User: The target is a plasmid stabilization protein from Nitrobacteraceae.

Target sequence: MKVRWSQSSLAELEAIFSYIHERNSAAAAAVVARVERLTSILADFPLAGHVTDEPKVRVLAVVRYPFRIFYTVDEAADEVVILHVRHSAQDETS

Starting minibinder: MRRRRRRRRVLREAIRILEFLIRRLGPRRVYEAFNRYFREHGLEPPEKFIDDEEILVVIFINIFLGLPDDSLERLARWLRRLRAAA

Predicted complex (target, then binder):
Amino acid sequence: MKVRWSQSSLAELEAIFSYIHERNSAAAAAVVARVERLTSILADFPLAGHVTDEPKVRVLAVVRYPFRIFYTVDEAADEVVILHVRHSAQDETS
Amino acid sequence: MRRRRRRRRVLREAIRILEFLIRRLGPRRVYEAFNRYFREHGLEPPEKFIDDEEILVVIFINIFLGLPDDSLERLARWLRRLRAAA
Repeated sequence: MKVRWSQSSLAELEAIFSYIHERNSAAAAAVVARVERLTSILADFPLAGHVTDEPKVRVLAVVRYPFRIFYTVDEAADEVVILHVRHSAQDETS
Repeated sequence: MRRRRRRRRVLREAIRILEFLIRRLGPRRVYEAFNRYFREHGLEPPEKFIDDEEILVVIFINIFLGLPDDSLERLARWLRRLRAAA
């Protein structure tokens, strides 16, 4: 499968990069590289994340970094679509 | 409330054992053991081995996160037995 990023997910990743980069440029690059590597794995393992309450939406915990990748599998287009990259703190509030 | 605390404790223990087993036995042997376990219990295993320990751990942790409490507790008991045999 191909991996496609929604406009929202790209903006969110860029915001995460900018926030961390202000404090530590090497750490910011490491987080982005980790997220990109995990999303590329979804092309071969689209079911690696677990299902959510939202239909067709899956979530992959990045582990060691406090982020989660939300995605859907678009079988008709043979694509994994990255919908969001979000900070894990939202899970504790919901 | 007590179920959420128990689930978190069981999950943390399962992750610690997973990491230990990968260091002790190597990622391929752990992957093969998990595949047998998952097939025996009607769970969907990863179809391919990934020769990257960090990624393999992430995949298995995400599987644990998605398991119902009973399945997670059974898995944790199996992991303890596998650790004892390693």

Expert: All structures and outcomes here are computed predictions, untested by experiment.

User: What do the binder changes Glu54Ile and Val58Phe do in helix 3?

Expert: They are expected to reduce affinity, so the starting design remains the incumbent. Glu54 forms salt bridges with target Arg34 and Arg37, while Val58 rests against target Leu38 and Val63. The variant cannot be placed reliably. Lost charge pairing or crowding by the ring could be responsible.

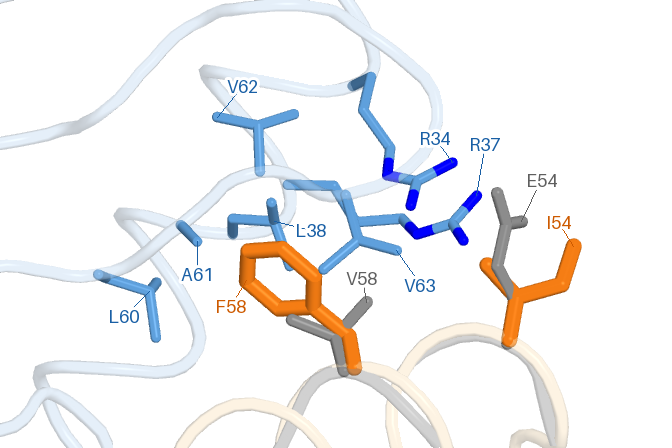
Val58Phe and Glu54Ile overlaid on the earlier pose near target Arg34, Arg37, Leu38 and Val63, with old side chains gray, new ones orange and target residues blue. These views use one predicted model apiece and draw its polar contacts as dashes; only those that persist from model to model count as bonds in the text.

User: How about Ile50Thr in the loop before helix 3, with Ile59Leu in that helix?

Expert: This pair is superior by the score and becomes the incumbent. Thr50 keeps the contact with target Phe45, while position 59 shifts from target Ile41 to Phe45 and Ala48. Binder Glu47 gains contacts with target Phe45 and Leu47, including a hydrogen bond to the latter's backbone, though binder Ile55 leaves target Arg37. A better fit around Phe45 may explain the gain, but neither change is isolated.

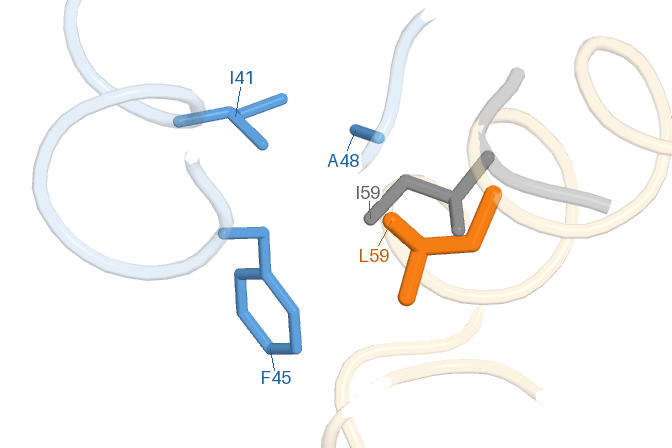
Ile59Leu beside target Ile41, Phe45 and Ala48.

User: And Pro45Gly, in the same binder loop?

Expert: Predicted affinity is about level, and the incumbent stays. Neither residue holds a steady contact with the target, so any added flexibility seems to matter little.

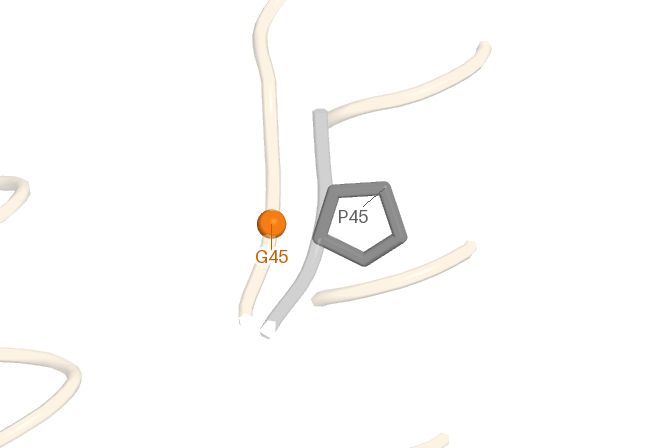
Pro45Gly, with no target residue close enough to draw.

User: What happens with Glu54Asp?

Expert: It is expected to enhance affinity greatly and is carried forward. Aspartate keeps the salt bridges to target Arg34 and Arg37 with a side chain one carbon shorter, and binder Lys48 gains a bridge to target Asp44. The shorter acid may seat the binder more favorably.

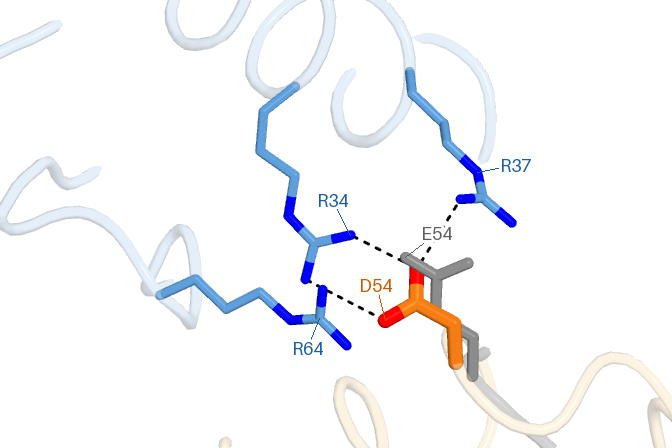
Glu54Asp near target Arg34, Arg37 and Arg64.

User: What about Arg4Ala and Arg8Lys in helix 1?

Expert: The result is inferior by the score, so neither is kept. One positive charge is removed and another reshaped, but neither position steadily touches the target before or after. The contacts do not explain the loss.

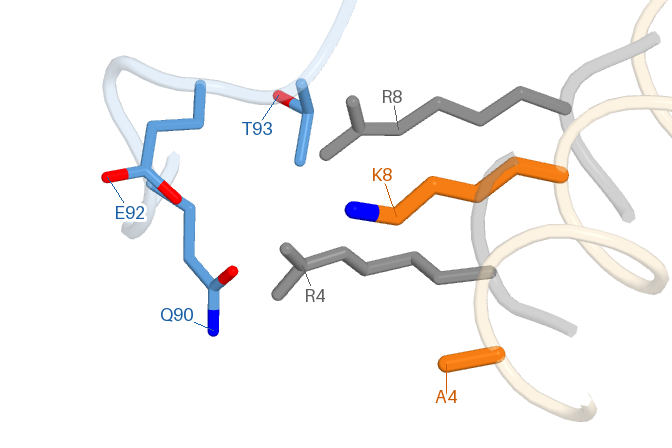
Arg8Lys and Arg4Ala near target Gln90, Glu92 and Thr93.

User: How does Arg8Asn fare with the loop change Lys48Tyr?

Expert: This step is expected to reduce affinity sharply and is dropped. Arg8 has no steady partner, but Lys48 lies against target Asp44 and Phe45 and pairs with the aspartate's charge. Tyrosine cannot supply that salt bridge, which may be why the variant's placement is uncertain.

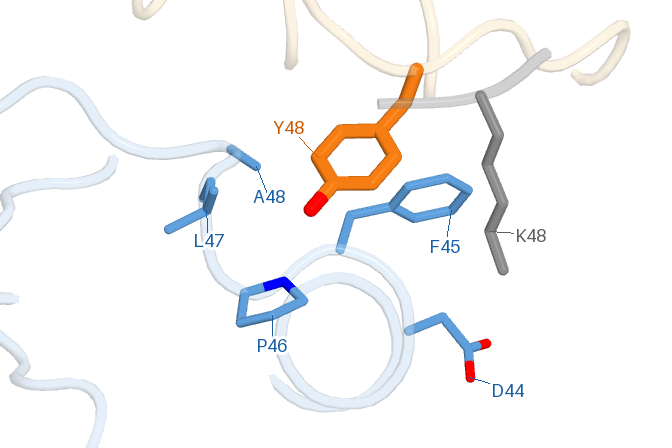
Lys48Tyr beside target Asp44, Phe45 and Pro46.

User: And Arg4Asn with Asp54Thr?

Expert: By the score it is far inferior, and the incumbent holds. Arg4 lacks a lasting contact, whereas Asp54 bridges target Arg34 and Arg37. No dependable binding arrangement emerges, plausibly because neutral threonine cannot balance those arginines.

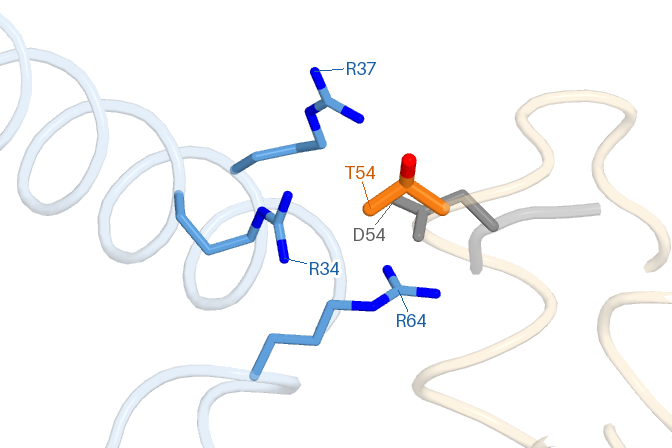
Asp54Thr near target Arg34, Arg37 and Arg64.

User: What follows from Thr50Phe and Ile55Met?

Expert: A large reduction in affinity is expected, so both are discarded. In the incumbent, Thr50 touches target Phe45, and Ile55 in helix 3 meets target Arg37 and Ile41. The variant has no trustworthy pose. A bulky ring or a longer, more flexible methionine could disturb this packing.

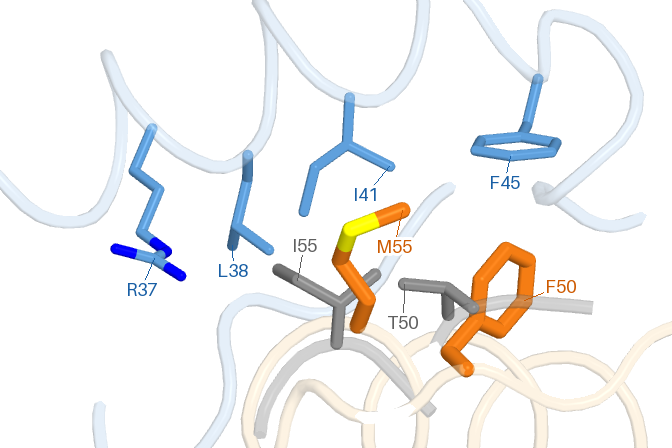
Ile55Met and Thr50Phe near target Arg37, Ile41 and Phe45.

User: What does Ile61Ser do in helix 3?

Expert: It is inferior by the score, and isoleucine stays. Ile61 sits against target Val63, which serine only grazes. A small polar side chain probably gives up useful hydrophobic contact.

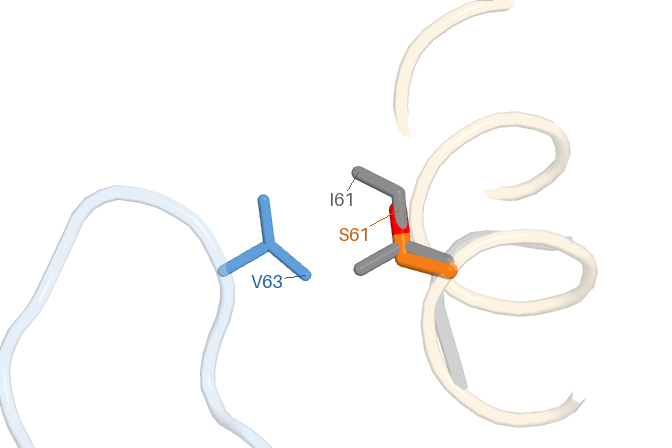
Ile61Ser beside target Val63.

User: How about Arg4Met with the loop change Glu47Arg?

Expert: They are expected to reduce affinity substantially and are not retained. Arg4 has no regular partner, but Glu47 lies along target Phe45 and Leu47 and hydrogen-bonds to the Leu47 backbone. The variant's position is unresolved. Arginine reverses the charge and its side chain donates hydrogen bonds rather than accepting them, which may break that link.

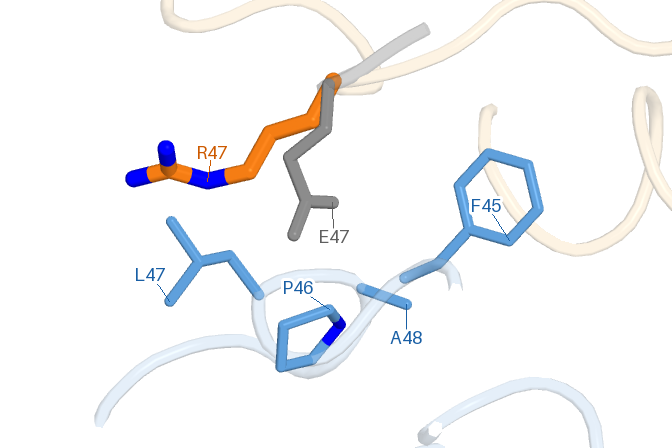
Glu47Arg overlaid on the earlier pose near target Phe45 and Leu47.

User: And Arg4Lys together with Lys48Tyr?

Expert: This step is far inferior by the score, leaving the incumbent in place. No reliable complex is predicted. Position 4 keeps its charge, while position 48 loses the one that pairs with target Asp44. Two large losses now share Lys48Tyr, which implicates it without isolating it.

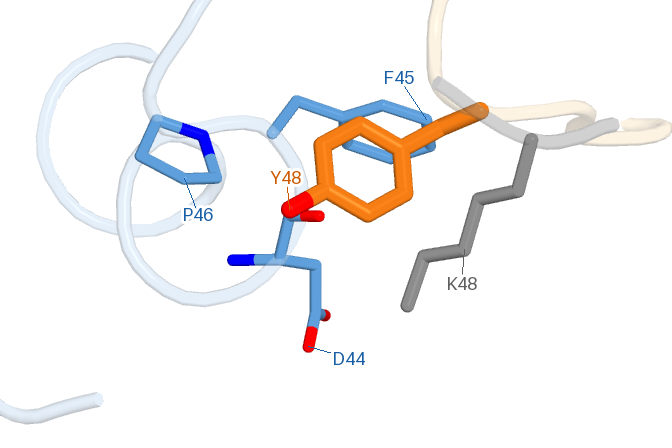
Lys48Tyr overlaid on the earlier pose near target Asp44, Phe45 and Pro46.

User: What about Ala33Ile in helix 2 and Leu75Ala in helix 4?

Expert: Together they are expected to enhance affinity, giving a new incumbent. Neither position steadily contacts the target before or after, and binder Leu59 loses its contact with target Ala48, so the contacts do not explain the gain. Enlarging one side chain and shrinking another might adjust the binder's own packing.

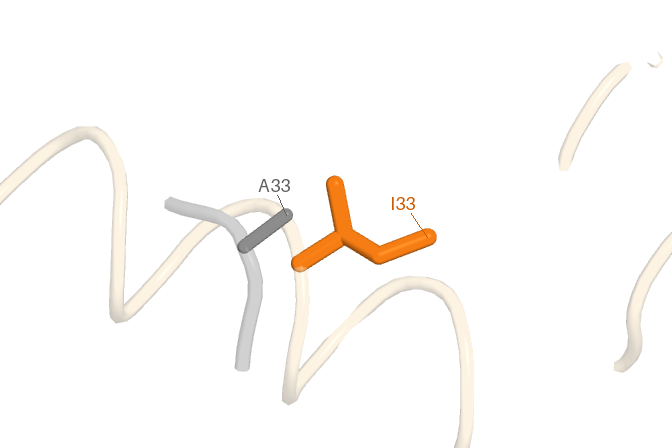
Ala33Ile, with no target residue near enough to show.

User: How does Pro45Gly fare on this incumbent?

Expert: It is essentially tied by the score and is not adopted. Binder position 45 still has no steady partner. Binder Glu47 loses its contacts with target Phe45 and Leu47, including the hydrogen bond, which suggests these are dispensable here and that their loss alone may not explain the Glu47Arg step.

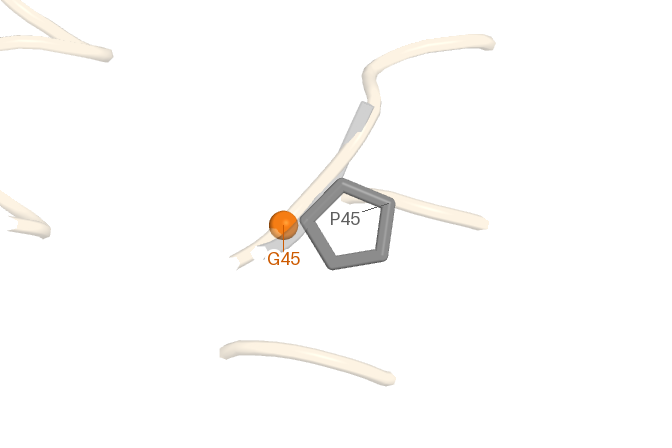
Pro45Gly, with no target residue within drawing range.

User: What do Ile55Val and Val57Phe do in helix 3?

Expert: They are expected to reduce affinity, so the incumbent stands. Position 55 keeps target Ile41 but trades Arg37 for Phe45. Phe57 presses against target Val63 and Arg64, where valine only brushes Arg64. Binder Leu59 regains target Ala48, while binder Val58 loses target Val63. The new contacts apparently fail to offset the disturbed packing.

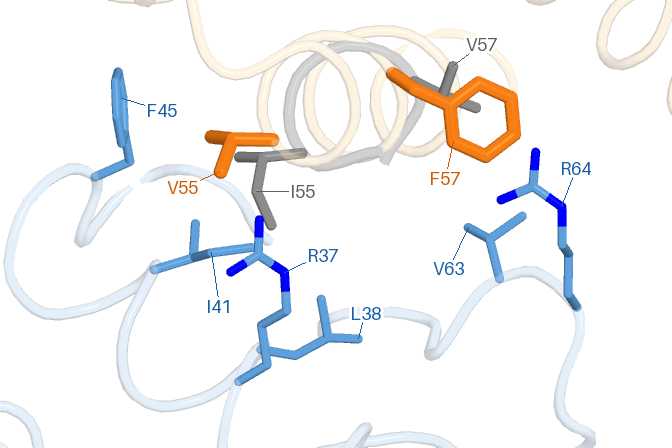
Ile55Val and Val57Phe near target Arg37, Ile41, Phe45, Val63 and Arg64.

User: And Arg12Trp in helix 1 with Lys48Gln?

Expert: The pair is far inferior by the score and is set aside. Arg12 hydrogen-bonds to the backbone of target Ser94, and Lys48 bridges target Asp44. The variant cannot be positioned with confidence, and losing either interaction could contribute.

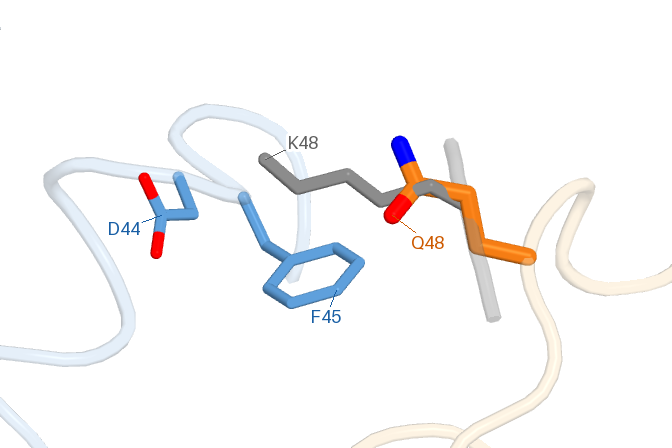
Lys48Gln beside target Asp44 and Phe45.

User: What about Ile55Val with its neighbor Leu56Val?

Expert: This step is expected to reduce affinity greatly and is not kept. Val55 retains target Ile41 but loses Arg37, while binder Val58 adds target Leu60. Position 56 has no steady contact either way. Two adjacent valines may weaken the helix or its packing, although the contacts alone hardly explain so large a drop.

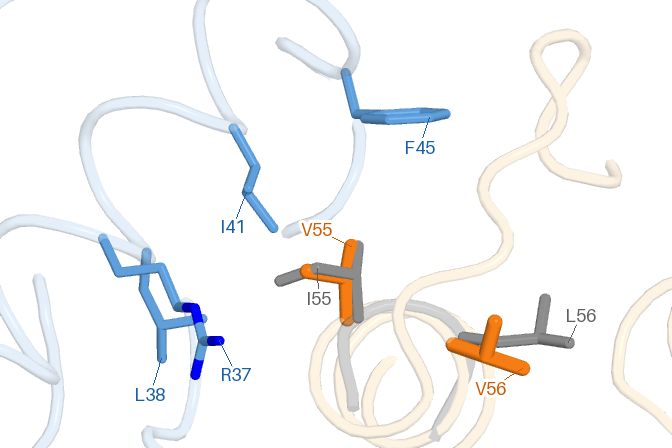
Ile55Val and Leu56Val near target Arg37, Leu38, Ile41 and Phe45.

User: Which design is best overall?

Expert: The incumbent carrying Ala33Ile, Ile50Thr, Glu54Asp, Ile59Leu and Leu75Ala. It is far superior to the start by the score, and its interface is confidently predicted.

Final sequence: MRRRRRRRRVLREAIRILEFLIRRLGPRRVYEIFNRYFREHGLEPPEKFTDDEDILVVLFINIFLGLPDDSLERAARWLRRLRAAA

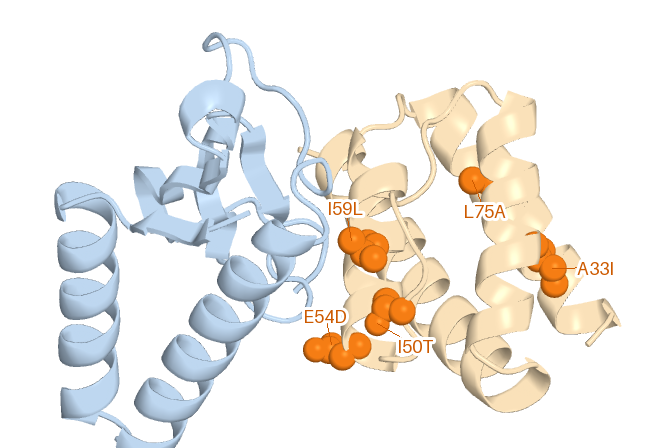
The final complex, with the target pale blue, the binder pale orange and side chains that differ from the start as orange spheres.

User: What does this target want from a binder?

Expert: The predictions favor a hydrophobic helix face bordered by matched charges. Binder Ile55, Val58, Leu59 and Ile61 cover target Leu38, Ile41, Phe45 and Val63, with binder Thr50 also against Phe45 and binder Asn62 hydrogen-bonding to the backbone of target Ala61.

Aspartate at binder position 54 is the clearest single preference, pairing with target Arg34 and Arg64 in the final model. Binder Asp52 pairs with target Arg37, and binder Lys48 with target Asp44. Helix 1 arginines reach the target's tail from Gln90 to Ser94.

The predictions disfavor a small polar residue at binder position 61. On the weaker evidence of paired changes, they also discourage removing the charge at 48 or 54, reversing it at 47, replacing Ile55, or placing aromatic bulk at 50, 57 or 58.